A glycine lies in the middle of the binding site on this target, a conserved protein from Coprothermobacter. With no side chain, it leaves an opening on a helix, among hydrophobic and charged neighbours.

Target sequence: MDSTKDRVLKNLRRIDGQIRGIESMISEGRSCSEILYQIVAAREALKRVGVEIAKQHICQRTSEGEDMEQEIEKIIKIIASLS

Starting design, a 63-residue minibinder with two helices: MSKRKKKLLEFFSYHPKLSEEGVEAIKKIGNGEATVEDYAKLVEELRKMFEIALELAEELEKQ

That glycine is the target's G50. All structures and outcomes here were computed, and no affinity was measured. Each candidate was compared with its parent, the best design up to that point. Changes are always in the binder, and the residues they contact are the target's.

## Candidate 1: E59V

E59, in the second helix, only grazed the target's H57. Predicted affinity was about the same with valine, and the parent stayed. V59 made equally little contact, which probably explains the indifference.

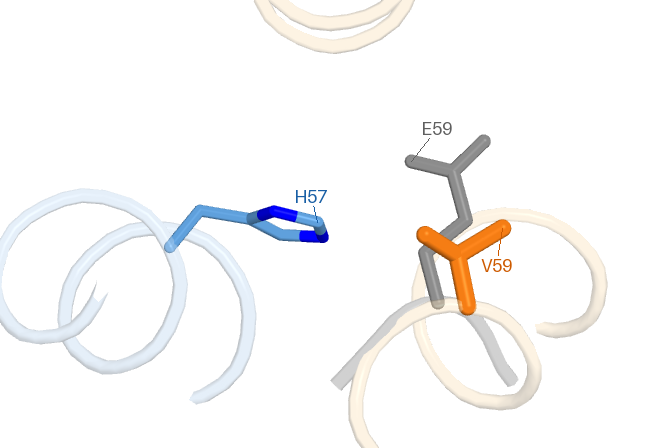
E59V beside the target's H57, with the old side chain gray, the new one orange and target residues blue. Each close-up shows one of several predicted models, with close polar atoms joined by dashes; the description keeps to bonds found in a majority of the models.

## Candidate 2: S19T/Y39L/L60M

S19 had no steady partner, Y39 rested on the target's I26, C32 and I35, and L60, in the tail, met K5, Q56 and H57. Predicted affinity rose, making this the parent. T19 hydrogen-bonded to R43, L39 kept C32 and I35, and M60 lay across T4, K5, V8 and Q56, with a backbone hydrogen bond to K5. Flexible methionine may suit that surface, though no change was tested alone.

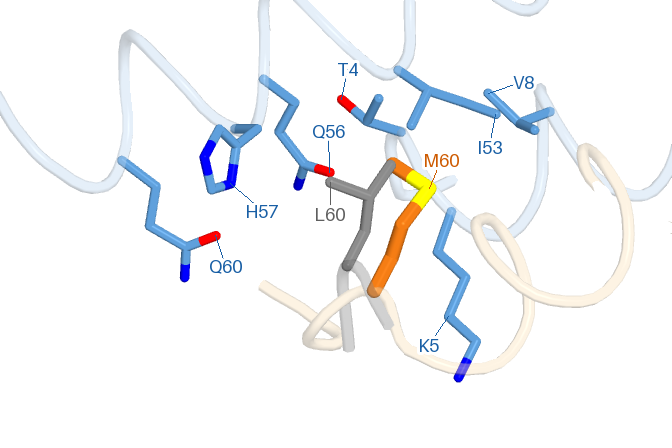
L60M among the target's T4, K5, V8, Q56 and H57.

## Candidate 3: A34L/F50L/M60W

A34, between the helices, touched the target's C32. F50 covered L12, D16, I19 and L46, while M60 spanned T4, K5, V8 and Q56. The combination was dropped for lower predicted affinity. Both leucines kept the old partners, but W60 lost T4 and the backbone bond while reaching I53. Either its bulk or the smaller residue at 50 could be responsible.

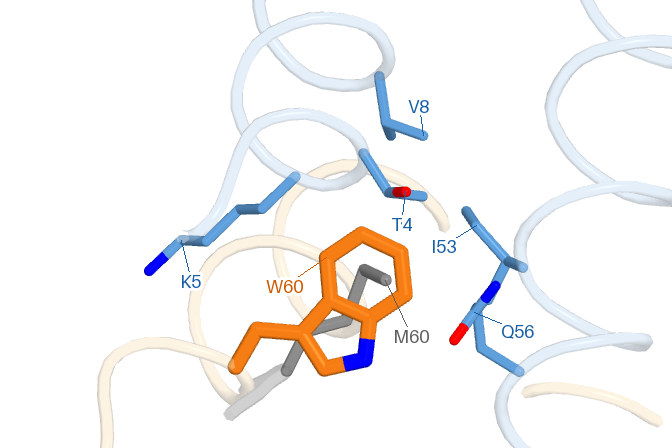
M60W with the target's T4, K5, V8, I53 and Q56.

## Candidate 4: E61F

E61, in the tail, brushed the target's K5, Q56 and Q60. Phenylalanine lowered predicted affinity and was discarded. It packed against K5, V8 and Q56, but the binder lost contacts elsewhere, with V51, C32 and I53. The local gain may have disturbed the wider fit.

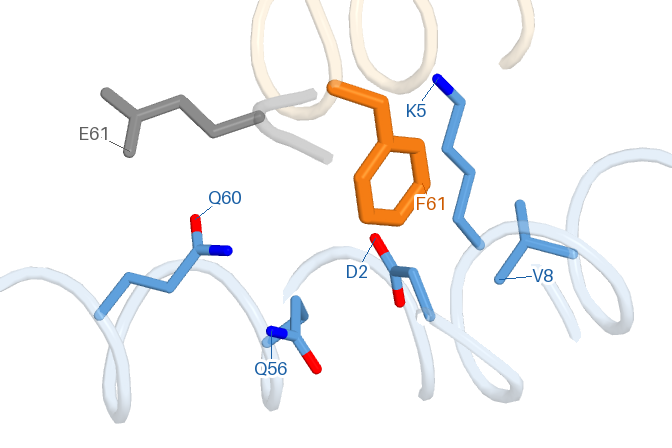
E61F near the target's K5, V8, Q56 and Q60.

## Candidate 5: K5E

The binder's K5, in the first helix, formed a salt bridge with the target's E71. Reversing its charge gave higher predicted affinity and a new parent. E5 hydrogen-bonded to H57 and paired with R61, which apparently outweighed having the acidic E71 nearby.

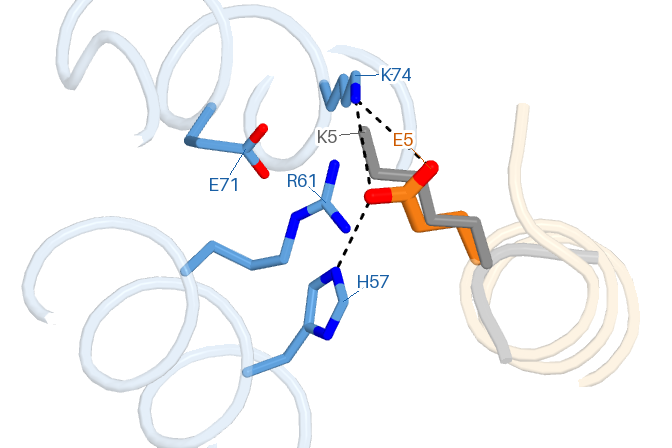
K5E amid the target's H57, R61, E71 and K74.

## Candidate 6: F12L

F12, in the first helix, sat against the target's G50, V51, I78 and L82. With leucine, predicted affinity fell sharply, so phenylalanine stayed. The new side chain held no steady contact. Filling the space over the glycine seems to require more than leucine offers.

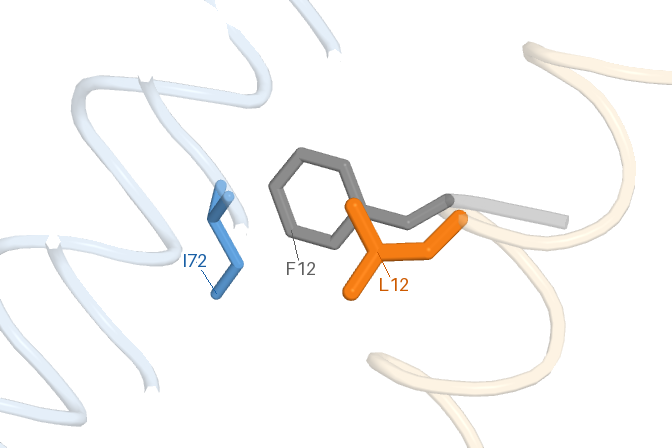
F12L near the target's I72, with the old binder overlaid on the new pose.

## Candidate 7: L42F

L42, in the second helix, leaned on the target's I39. Predicted affinity came out lower, and the parent was retained. F42 kept I39 and added L36, so the contacts do not explain the decline.

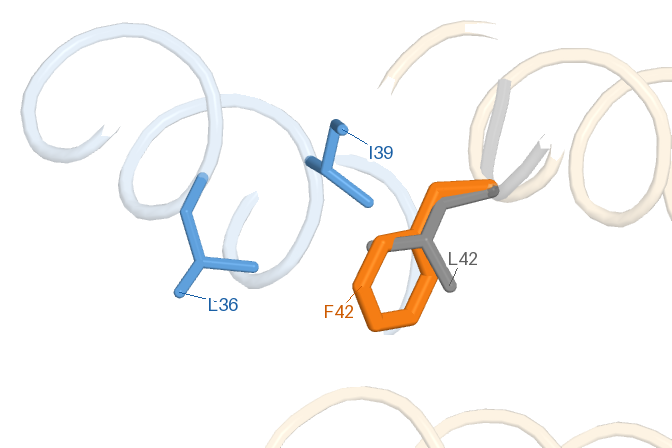
L42F beside the target's L36 and I39.

## Candidate 8: S13A/V43I/F50Y

S13 had no lasting contact, V43 met the target's E23, I26 and I39, and F50 covered the patch around L12 and I19. This candidate had lower predicted affinity and went no further. A13 remained free, isoleucine added I22, and Y50 kept the same partners. A hydroxyl may be costly on that largely oily patch, but its effect was not isolated.

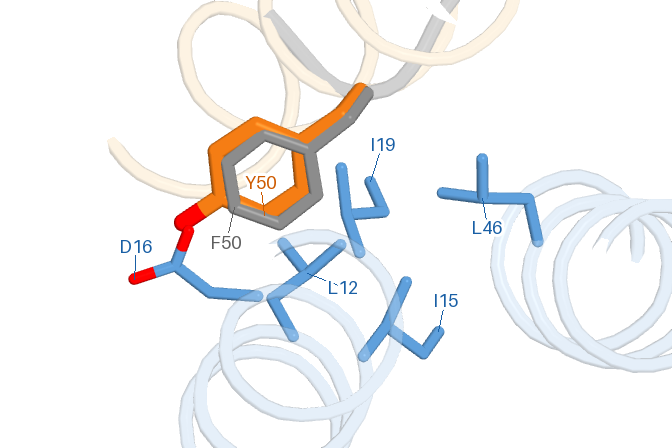
F50Y against the target's L12, I15, D16, I19 and L46.

## Candidate 9: S2Q/R4Q/R47N

S2 skimmed the target's H57, R4 packed against and hydrogen-bonded to it, and R47 touched I19 while forming salt bridges with D16 and E23. Predicted affinity dropped, leaving the parent in place. Q2 gained a hydrogen bond to R61, but Q4 hardly reached H57 and N47 made only a hydrogen bond to E23. Lost packing and lost charge pairing are both plausible causes.

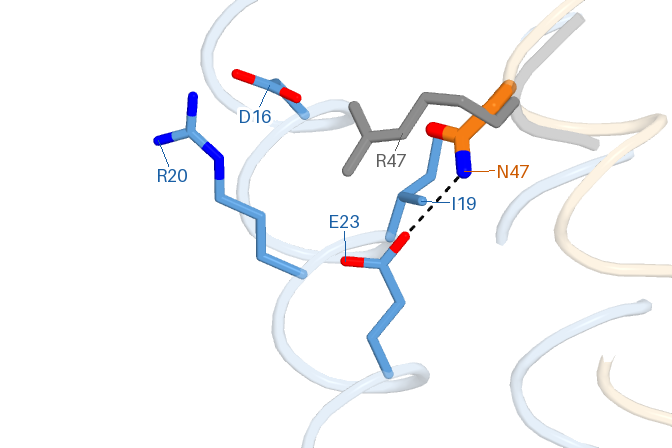
R47N facing the target's D16, I19, R20 and E23.

## Candidate 10: P16M/V43Y/A53F

P16 touched the target's L82, V43 met E23, I26 and I39, and A53 contacted L12. Predicted affinity barely moved, and none was adopted. M16 kept L82, Y43 hydrogen-bonded to E23, and F53 spread over V8, L12, L46, V49 and I53. Losing polar bonds to E44 and D16 elsewhere may have offset the added packing.

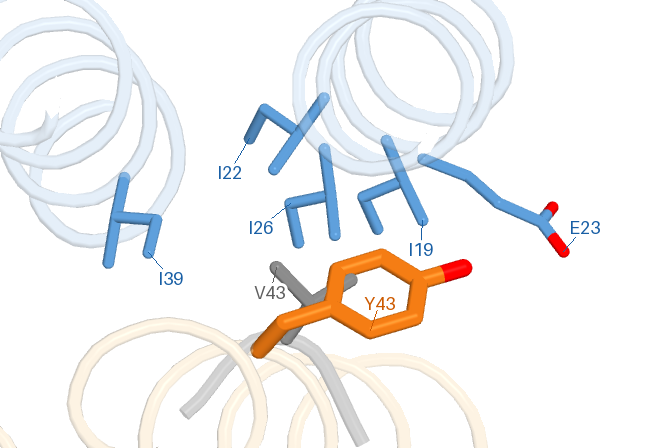
V43Y with the target's I19, I22, E23, I26 and I39.

## Candidate 11: M49L/E58D/M60A

M49 rested on the target's L46, E58 made a backbone hydrogen bond to K5, and M60 lay along T4, K5, V8, I53 and Q56. A far lower predicted affinity ruled this set out. L49 kept L46, but D58 lost the bond and A60 had no steady partner. Loosening this end of the binder probably did the damage.

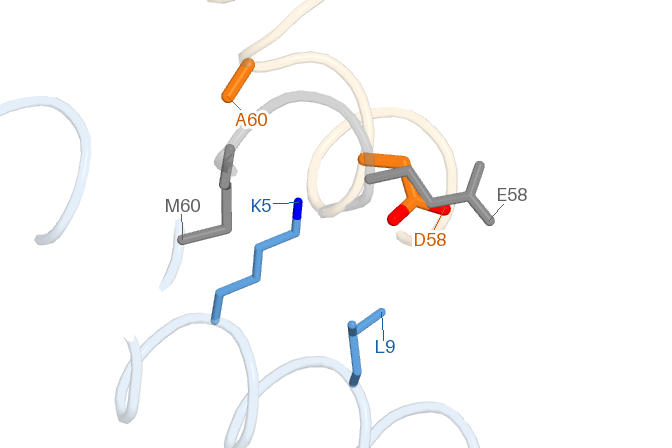
M60A and E58D near the target's K5 and L9, with the old binder overlaid on the new pose.

## Candidate 12: A25E/I29Y/A53K

A25 and I29, late in the first helix, shared the target's L36, with I29 also reaching C32 and S33. A53 touched L12. Predicted affinity was much lower, and the parent stood. E25 lost contact, Y29 kept only L36, and K53 lay against L46, G50 and I53, hydrogen-bonding to S81. Charges on these hydrophobic surfaces are likely, though unproven, culprits.

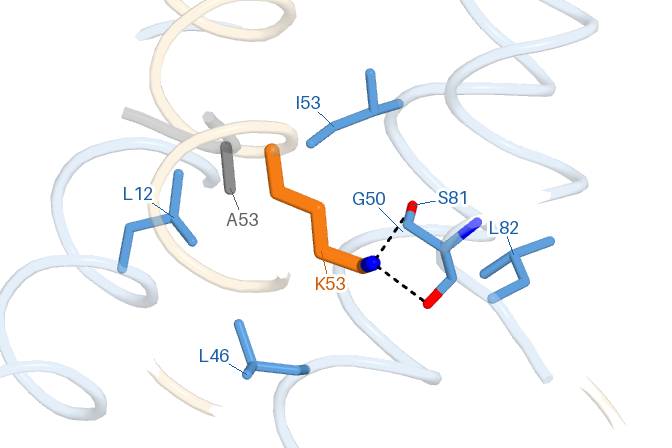
A53K among the target's L12, L46, G50, I53 and S81.

## Candidate 13: L8F/L54K/E61Y

L8 packed against the target's A54, H57 and I78, whereas L54 only skirted L9 and L12, and E61 grazed K5. The parent was kept, as predicted affinity was essentially unchanged. F8 traded I78 for I53, K54 stayed peripheral, and Y61 met K5, V8, L9 and Q56, hydrogen-bonding to the last. Meanwhile the binder's E5 lost H57 and R61, perhaps cancelling any gain.

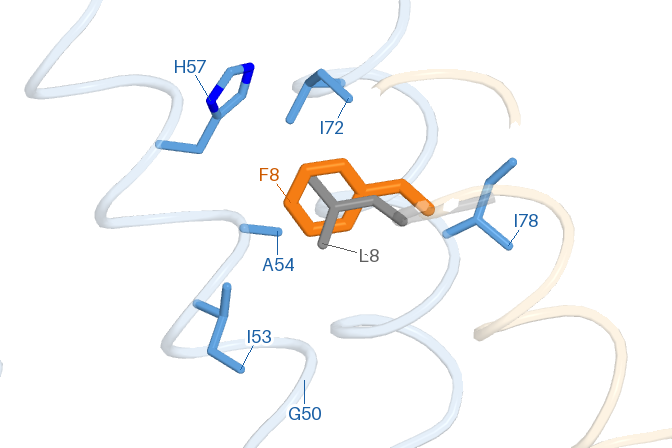
L8F with the target's I53, A54, H57 and I78.

## Candidate 14: F11K

F11, in the first helix, covered the target's L46, K47 and G50. Lysine brought a steep fall in predicted affinity and was rejected. It found no steady partner, and the binder's L8 and F12 lost contacts too. A positive charge likely fits poorly on a hydrophobic patch bordered by another lysine.

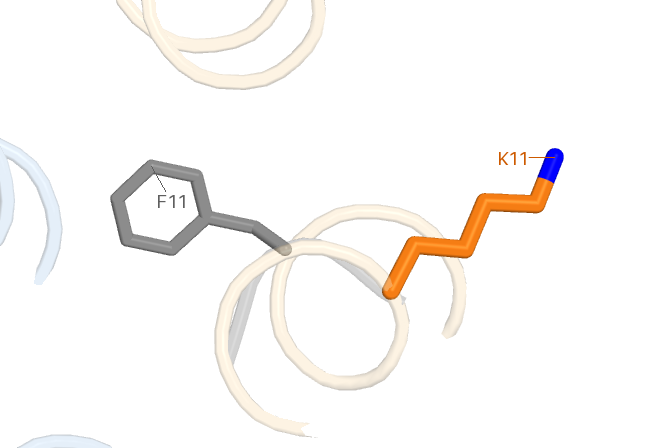
F11K, with the old binder overlaid on the new pose and no target residue close enough to draw.

## Candidate 15: H15Y

H15, in the first helix, lay against the target's R43, K47 and L82 and hydrogen-bonded to E44. Predicted affinity was higher with tyrosine, which joined the parent. Y15 preserved those contacts and also packed on E44. Its larger ring plausibly covers the stems of these charged side chains while still offering a polar tip.

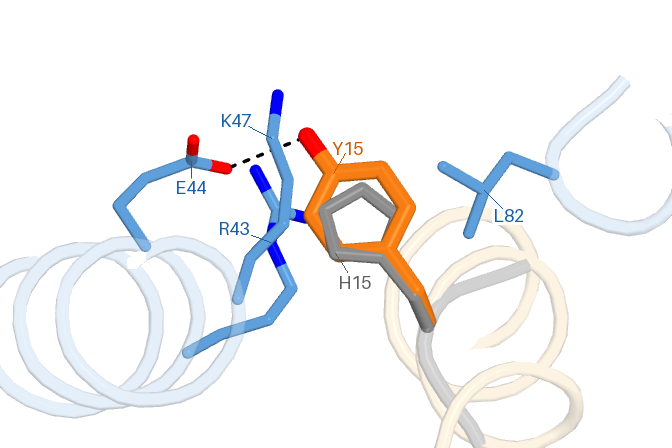
H15Y among the target's R43, E44, K47 and L82.

## Candidate 16: R4F/P16K/R47K

R4 rested on the target's H57, P16 brushed S81 and L82, and R47 touched I19 and paired with D16 and E23, close to the positive R20. Together the changes raised predicted affinity and were kept. F4 packed on both I53 and H57, while K16 made little contact. K47 retained I19 and E23, giving up D16 but no longer crowding R20. Extra packing, less repulsion or removing a helical proline could each have helped.

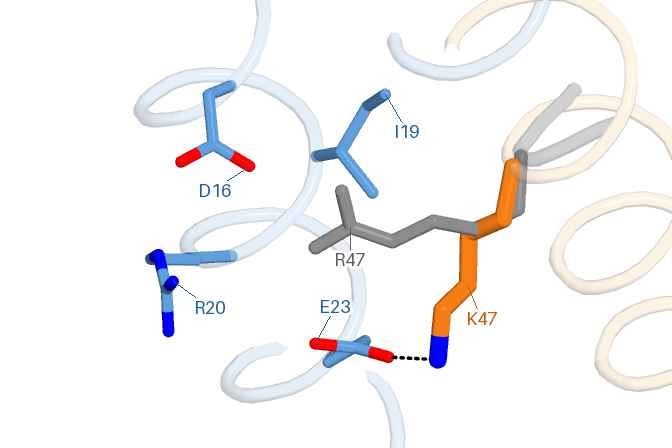
R47K facing the target's D16, I19, R20 and E23.

## What the target wants

Candidate 16 was the best overall, with a confidently modelled interface and far higher predicted affinity than the start. It carried R4F/K5E/H15Y/P16K/S19T/Y39L/R47K/L60M.

Final sequence: MSKFEKKLLEFFSYYKKLTEEGVEAIKKIGNGEATVEDLAKLVEELKKMFEIALELAEEMEKQ

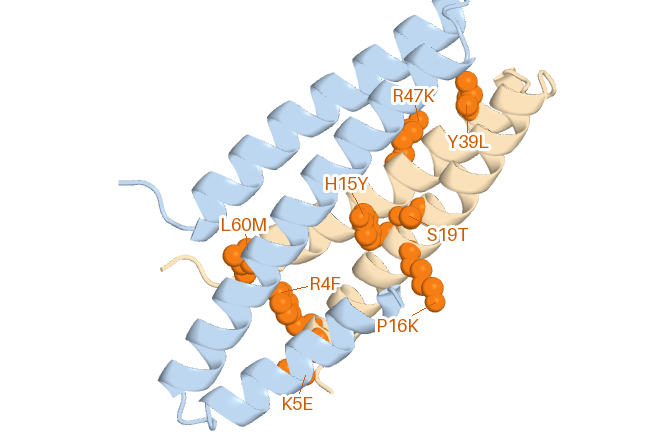
The final complex, with the target pale blue, the binder pale orange and side chains that differ from the start as orange spheres.

The predictions favor phenylalanines at binder positions 11 and 12 over the target's G50, and tyrosine at 15 beside R43, E44 and K47. They also favor glutamate at 5, which ended up bonded to the target's H57 and K74.

With less certainty, since these positions changed only in groups, they favor binder F4 against I53 and H57, F50 on the patch around L12 and I19, a positive residue at 47 facing E23, and M60 along T4, K5 and V8.

They argue against shrinking binder F12, putting lysine at 11, or placing phenylalanine at 42 or 61, and more tentatively against trimming M60 or adding charges at 25 and 53. Extra contacts alone did not reliably raise predicted affinity.